The target is the NadR/Ttd14 AAA domain-containing protein from Chloroflexota, possibly just one domain of it.

Target sequence: MTAGRKPRIAIVGPCASGKTVLTGRLRALGYDAHECAQEHSVAPAMWRRITDPDILIYLDATLSTIAQRRQIDWGEEYLAELRRRLRHAREHCDLYIATDGLTPEEVLRRALSFLRDGI

Starting binder sequence: PSEEELQEMFVAYIDKYLDIVKKARKTGDKELVEKGREEFKKFVDNYGLSDDYKSDFEQVVSYADYYMNNN

Structure prediction before any mutation:
Amino acid sequence: MTAGRKPRIAIVGPCASGKTVLTGRLRALGYDAHECAQEHSVAPAMWRRITDPDILIYLDATLSTIAQRRQIDWGEEYLAELRRRLRHAREHCDLYIATDGLTPEEVLRRALSFLRDGI
Amino acid sequence: PSEEELQEMFVAYIDKYLDIVKKARKTGDKELVEKGREEFKKFVDNYGLSDDYKSDFEQVVSYADYYMNNN
């Protein structure tokens, strides 16, 4: 019986998308949230292997946002690799949030709206 | 081994280690977790794997520690 267990939430997305902030805020509200650095992981579907979540939230950011934070000295081949590593999570997410132009509070509000509607 | 073979071996170590952790949570066998972590770390260290592999190793260990202590 898993009726009393909190849903496990995985949060995935490129660096600079705000995964760490959202994860911390959800945890502070009592959610069982875990971020995964899937964009840097060599393991396919690492988010599923380590968390096995009930809910997957994907936080997206444009390449310009990523480049600004990470200072682009990577070739296009490496950037394509980051996108490849994230593709599975993007295709299987339960909630997709494009975070460019959103405050952390707006991102949290969208996440909470989804989580509360499903509970 | 090729990069693809190293990746496959690494994924197998992840799955093996997480299975050990799941079993150890049921039985309380923390020594088995410690041995499994050592074996996994040895693989990562022996092949001079890139920082991405080392970061993944630490991600897996951090989750396993959380799981053993909080669930």

Every structure and outcome here is a computed prediction, with no measured affinity behind it.

Would Y63L hurt how the binder sticks to the target?

Result: Yes, it is predicted to hurt, so the starting design remains the parent. Tyr63, in the binder's third helix, lies against the target's His34, Ile50 and Thr51 and hydrogen-bonds to the Ile50 backbone. Leucine keeps His34 and Ile50 but loses Thr51 and the hydrogen bond, while binder Tyr67 and Arg25 come near target Arg8. A smaller, branched side chain probably covers this patch less well than a ring.

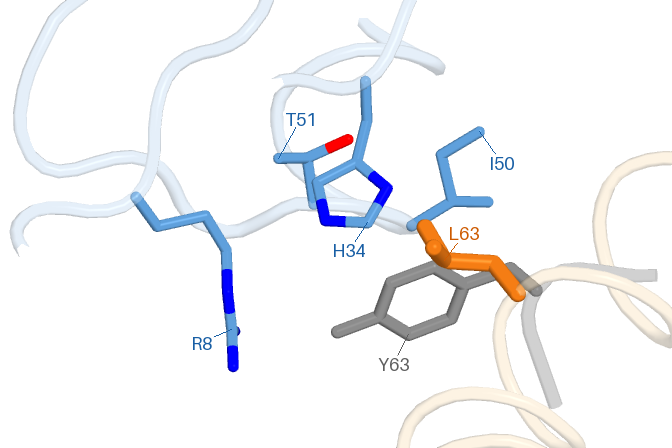
Y63L beside target Arg8, His34, Ile50 and Thr51, with the old side chain gray, the new one orange and the target's residues blue. In every panel, a dashed line is a polar contact in that particular model; the text counts only contacts that most of the models share.

Does D15L+V60S make this a better or a worse binder?

Result: A worse binder, by prediction, and neither mutation is kept. In the parent, Asp15 of the first helix forms a salt bridge with target Arg49, and Val60 of the third rests on target Met46. The candidate gives up both a charge and a nonpolar side chain, and cannot be placed reliably on the target. Either change could be responsible.

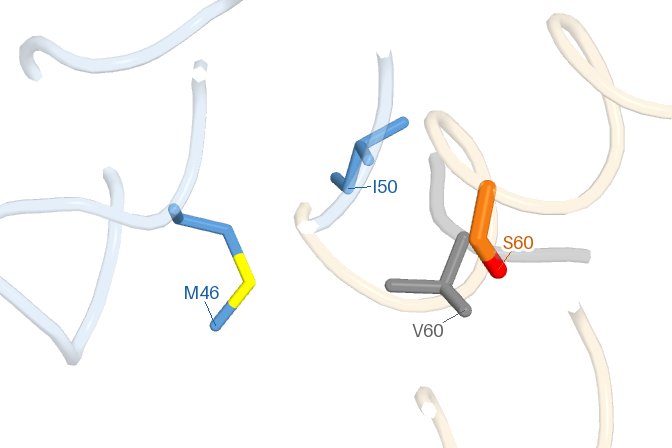
V60S with target Met46 and Ile50.

Does D56S retain, exceed or fall short of the parent's binding?

Result: It is predicted to fall short, and the parent stands. Binder Asp56, in the third helix, hydrogen-bonds to target Ser41 and the Val42 backbone while sitting against Ser41 and Met46. With serine, the binder's position becomes uncertain. A short, neutral hydroxyl probably cannot replace a carboxylate in holding this target loop.

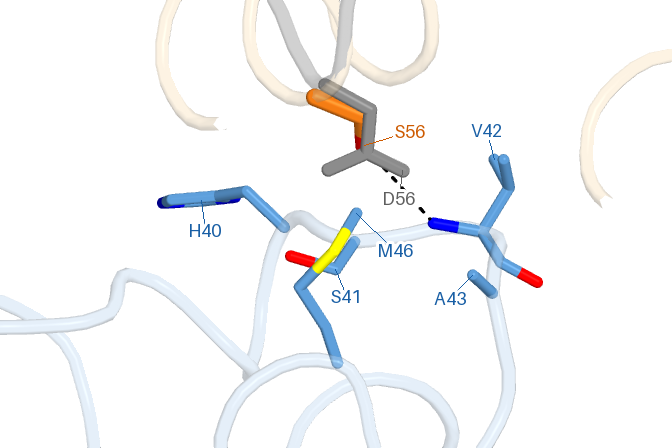
D56S with target His40, Ser41, Val42, Ala43 and Met46.

In which direction does Y63F shift affinity for the target?

Result: Neither; predicted affinity is about unchanged, and Tyr63 stays. Phenylalanine loses the hydrogen bond to the target's Ile50 backbone, but preserves the packing against His34, Ile50 and Thr51 and also touches Arg8. Set beside the leucine candidate, this suggests that the aromatic ring matters more than the hydroxyl.

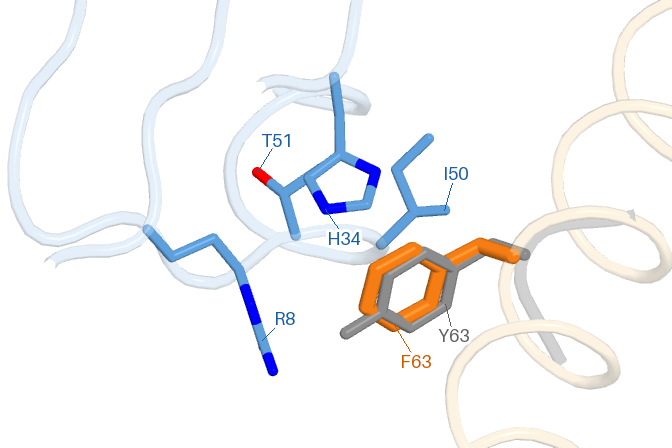
Y63F with target Arg8, His34, Ile50 and Thr51.

Suppose D52E is introduced. What happens to binding?

Result: It is expected to improve, and this candidate becomes the parent. Binder Asp52, in the third helix, forms a salt bridge with target Arg85. Glutamate keeps that bridge and also reaches target Val42, while binder Ile14 gains contact with target Arg49. The charge is unchanged, so the benefit plausibly comes from the longer side chain's reach and packing surface.

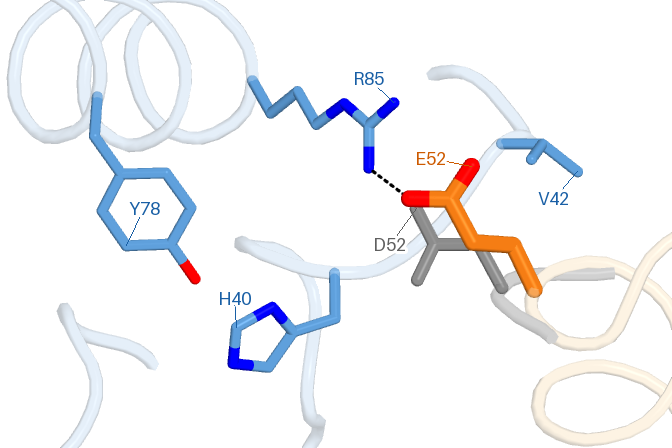
D52E with target His40, Val42, Tyr78 and Arg85.

Is V11L predicted to strengthen or weaken binding?

Result: It is predicted to strengthen it, and Leu11 joins Glu52 in the parent. Val11, in the binder's first helix, touches target Ala43, whereas leucine extends to Met46 and Arg49. Arginine's long hydrocarbon stem can offer a nonpolar surface, which may suit the larger side chain. Other contacts rearrange too: binder Tyr66 gains target Arg27, while binder Leu18, Glu52 and Val60 lose target Arg49, Val42 and Met46, respectively.

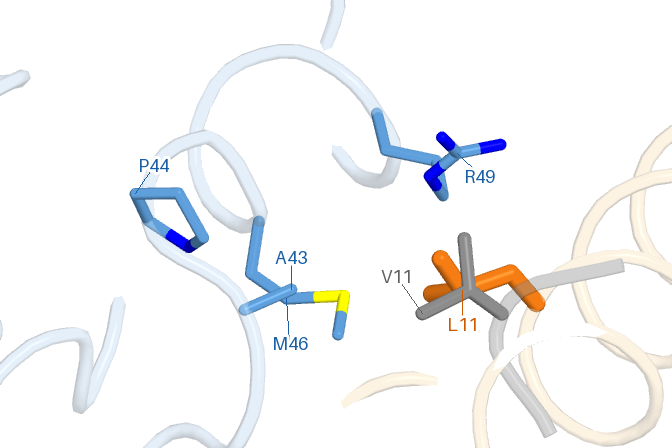
V11L with target Ala43, Pro44, Met46 and Arg49.

Would F10W hurt the binder's hold on the target?

Result: Yes, the prediction is that it would, so Phe10 is retained. This first-helix residue sits against target Val42. Tryptophan only grazes that valine despite its size, and neighboring Leu11 loses target Met46. The larger ring system may be unable to settle where the phenyl ring fits.

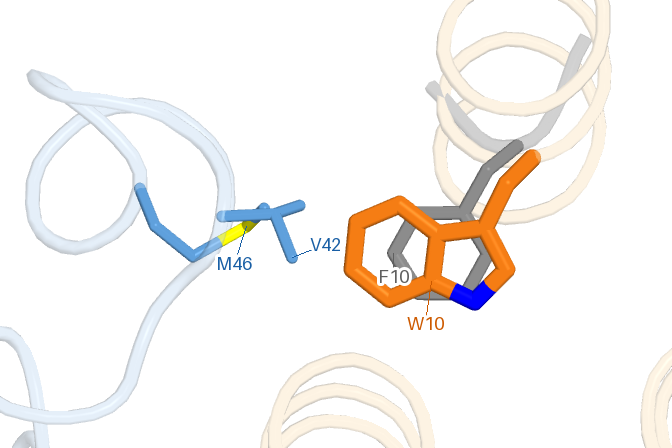
F10W with target Val42 and Met46.

Does Q59R make for a better or a worse binder?

Result: A worse one in the model, and the parent is unchanged. Gln59, in the binder's third helix, contacts target Cys36, Ala37 and Ile50 and hydrogen-bonds to the Ala37 backbone. Arginine gives all of this up and lies against His40 instead, with some shuffling of contacts at binder Leu11 and Val60. Glutamine's neutral amide appears better matched to this loop than a longer, positive side chain.

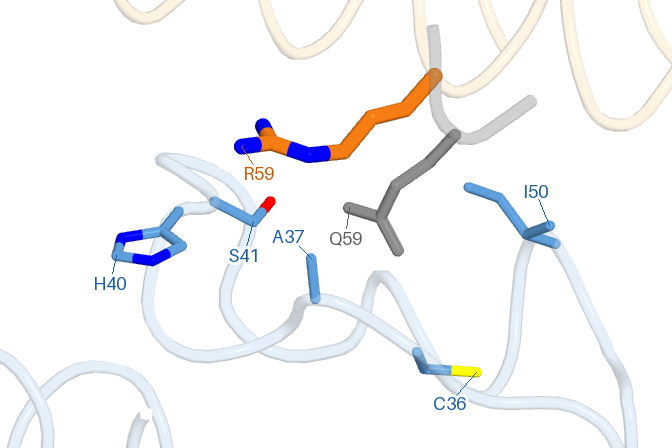
Q59R with target Cys36, Ala37, His40, Ser41 and Ile50.

Does E52F match, exceed or fall short of the parent's binding?

Result: It is predicted to roughly match it, and Glu52 stays. Glutamate both lies along target Arg85 and forms a salt bridge with it. Phenylalanine cannot form the bridge, but rests against Arg85 and target His40; binder Leu11 meanwhile loses target Met46. Charge therefore seems optional here, provided the side chain is large enough to pack against the target.

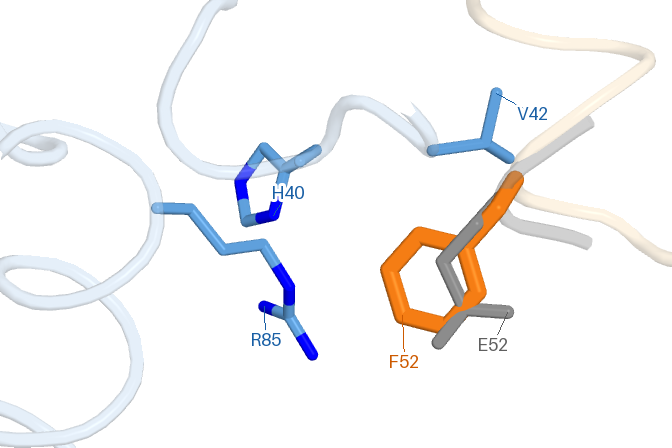
E52F with target His40, Val42 and Arg85.

Which way does Y66E move affinity?

Result: Downward; affinity is expected to drop, and the mutation is discarded. Tyr66, late in the binder's third helix, lies against target Arg27 and His34. Glutamate replaces that packing with a salt bridge to Arg27. Farther off, binder Val60 loses target Ile50, Leu11 shifts from target Met46 toward Ala43 and Pro44, and Glu52 regains target Val42. The new charge pair apparently does not make up for the combined changes.

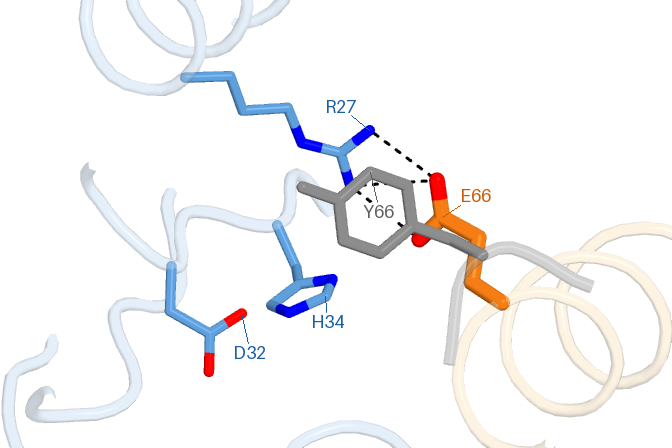
Y66E with target Arg27, Asp32 and His34.

Suppose Y66D is introduced instead. What becomes of binding?

Result: Little change is predicted, and the parent keeps Tyr66. Aspartate also trades the ring's packing for a salt bridge with target Arg27, but leaves the other contacts as they were. The ring is thus replaceable, and its loss alone cannot account for the glutamate outcome. The shorter acid may form the bridge without disturbing the binder's seating, though the local contacts do not distinguish the two.

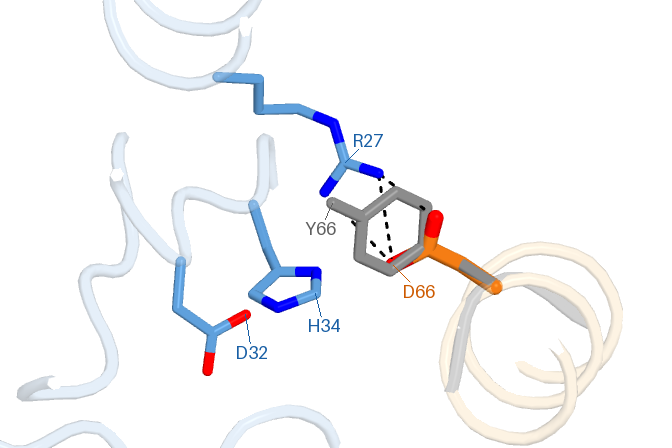
Y66D with target Arg27, Asp32 and His34.

Is L18D expected to strengthen or weaken binding?

Result: It is expected to weaken it, so Leu18 remains. This leucine in the binder's first helix makes a nonpolar contact with target Ile50. Aspartate loses it and only brushes Arg49, forming no salt bridge. Binder Leu11 also loses target Met46, and binder Arg25 and Tyr67 approach target Arg8. A short, charged group is probably a poor partner for the hydrophobic surface of Ile50.

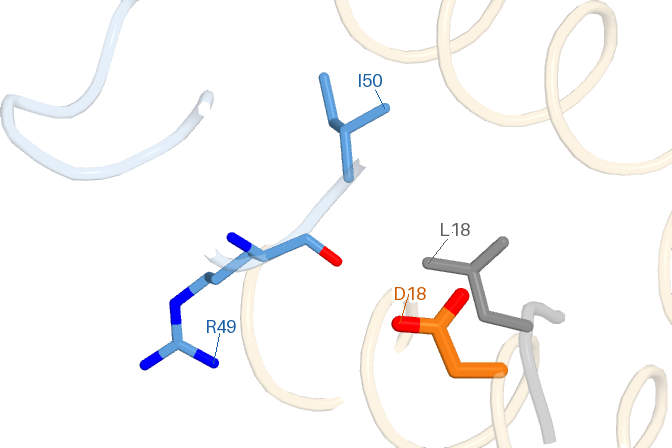
L18D with target Arg49 and Ile50.

Would D56L hurt how the binder sticks?

Result: Yes, it is predicted to hurt badly, and Asp56 is kept. Leucine resembles aspartate in shape, but its side chain cannot hydrogen-bond to target Ser41 or the Val42 backbone, and no dependable bound arrangement emerges. Together with the serine candidate, this points to the carboxylate as an anchor that neither nonpolar bulk nor a small hydroxyl replaces.

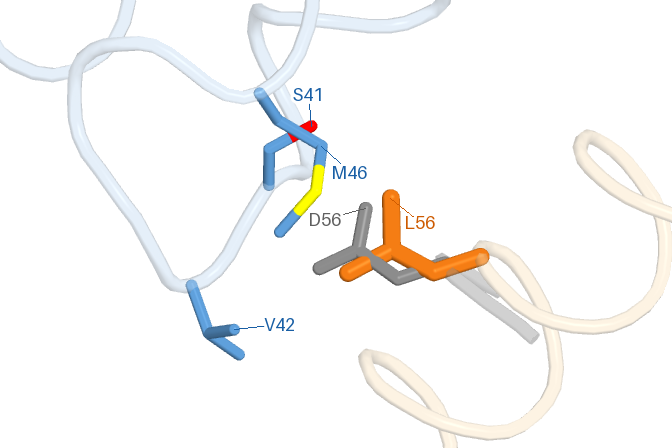
D56L with target Ser41, Val42 and Met46.

Does L11R turn the parent into a better or a worse binder?

Result: A far worse binder, as computed, and Leu11 stays. Leucine rests on target Met46 and Arg49. Arginine still touches Arg49, but loses Met46 and brings one positive charge close to another. That repulsion probably outweighs a new hydrogen bond between binder Tyr63 and target Arg8.

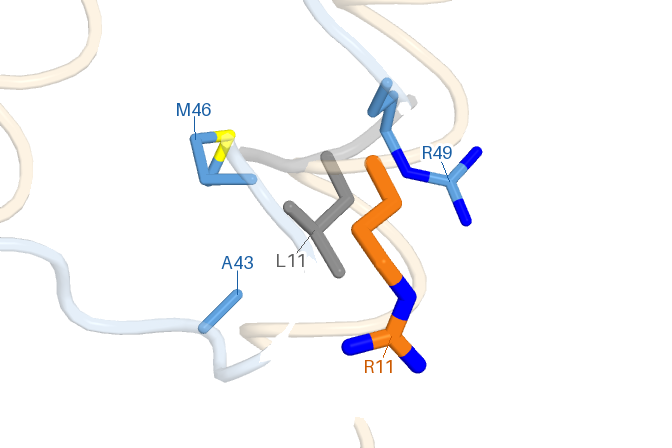
L11R with target Ala43, Met46 and Arg49.

Does K54V+Y67E retain, exceed or fall short of the parent's binding?

Result: It is predicted to exceed it, and both mutations, each in the third helix, enter the parent. Position 54 has no lasting contact with the target as either lysine or valine. Tyr67 only skims target Arg8, whereas glutamate forms a salt bridge with it, albeit near the like-charged target Asp32. Binder Leu11 loses target Met46, so that contact seems dispensable. The bridge is a plausible source of the gain, but this candidate cannot separate the two mutations.

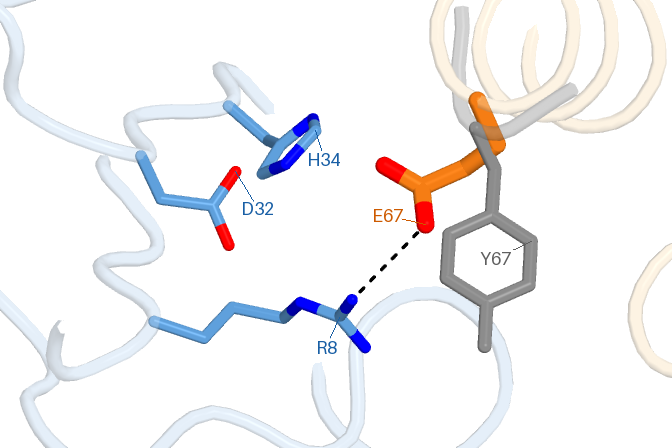
Y67E with target Arg8, Asp32 and His34.

In which direction does Y63R shift affinity?

Result: Steeply downward in the prediction, so the parent is retained. Binder Tyr63 now hydrogen-bonds to target Arg8 while covering His34, Ile50 and Thr51. Arginine keeps Ile50 and hydrogen-bonds to the Arg49 backbone, but loses His34 and Thr51 and puts a positive charge near Arg8. Binder Leu18 and Val60 also come off target Ile50. Losing the ring and adding repulsion probably combine to unsettle this region.

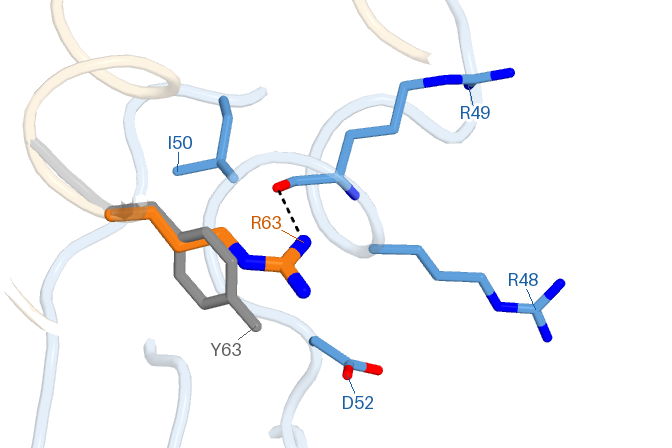
Y63R with target Arg48, Arg49, Ile50 and Asp52, the old binder laid onto the new pose.

Suppose L11A is introduced. What happens to binding?

Result: It is expected to weaken sharply, and the mutation is dropped. Binder Leu11 lies against target Arg49, which alanine can scarcely reach. Binder Gln7 also loses its hydrogen bond to the target's Val42 backbone, although Tyr63 regains one to the Ile50 backbone. With leucine outperforming valine, alanine and arginine, this position appears to need both length and nonpolar character.

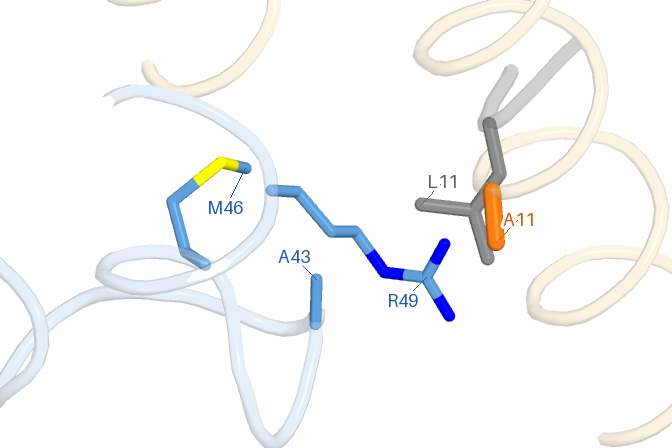
L11A with target Ala43, Met46 and Arg49.

Is S55H predicted to strengthen or weaken binding?

Result: It is predicted to strengthen it, and His55 is carried into the parent. The position lies in the binder's third helix, next to Asp56, but neither serine nor histidine touches the target consistently. The contacts do not explain the gain.

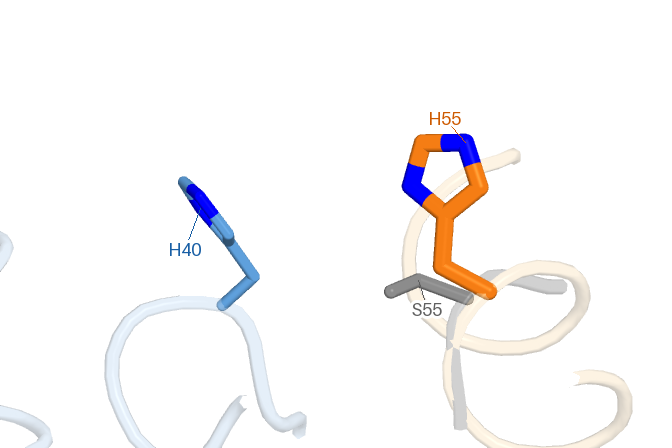
S55H with target His40.

Would E67V hurt the binder's grip on the target?

Result: Yes, it is predicted to hurt, and Glu67 stays. Valine makes no stable target contact, giving up the salt bridge to target Arg8. Binder Tyr63 also loses its hydrogen bond to Arg8, and Tyr66 leaves target His34 while gaining a hydrogen bond to Asp32. Since Val54 is present in both designs, this supports a contribution from Glu67 itself, whose attraction to Arg8 seems to outweigh its closeness to Asp32.

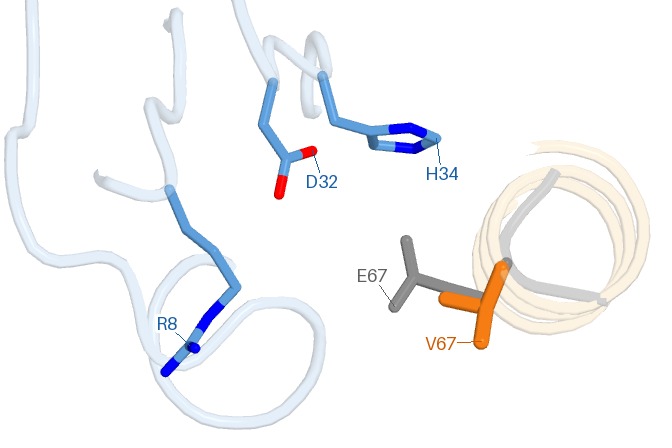
E67V with target Arg8, Asp32 and His34.

The best design overall carries V11L+D52E+K54V+S55H+Y67E. It is predicted to bind far better than the starting design, and its interface is modelled with confidence.

Final binder sequence: PSEEELQEMFLAYIDKYLDIVKKARKTGDKELVEKGREEFKKFVDNYGLSDEYVHDFEQVVSYADYEMNNN

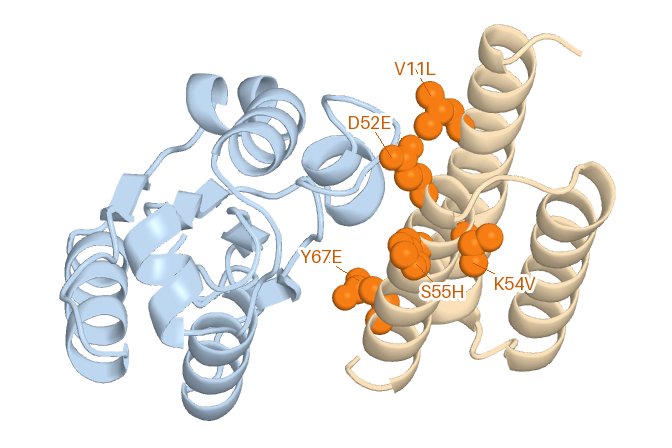
The whole final complex, with the target pale blue, the binder pale orange and the side chains that differ from the start as orange spheres.

What does this target want from a binder?

The predictions favor two helices that combine nonpolar packing with well-placed acids. On the binder's first helix, they favor Phe10 against target Val42, a long nonpolar Leu11 against Arg49, and Leu18 against Ile50. Binder Gln7, Ile14 and Asp15 also make contacts there, as do Tyr53 and Val60 on the third helix, but none is tested alone.

On the third helix, the predictions favor Asp56 for hydrogen bonds to the target's Ser41 and Val42, Gln59 for the Ala37 backbone, an aromatic ring at 63 over His34, Ile50 and Thr51, and Glu67 facing Arg8. Two binder positions allow a choice: glutamate or phenylalanine at 52 beside target Arg85, and tyrosine or aspartate at 66 beside target Arg27. His55 is favored without a clear structural reason, and the role of Val54 is unresolved.

The predictions disfavor arginine at binder positions 11 and 63, where it meets the target's own arginines, and at 59, where it forfeits the backbone hydrogen bond. They also argue against shrinking 11, enlarging 10 to tryptophan, putting an acid at 18, using leucine at 63, and replacing the carboxylates at 56 or 67. A new salt bridge alone is no assurance of better predicted binding, as both acids at 66 show.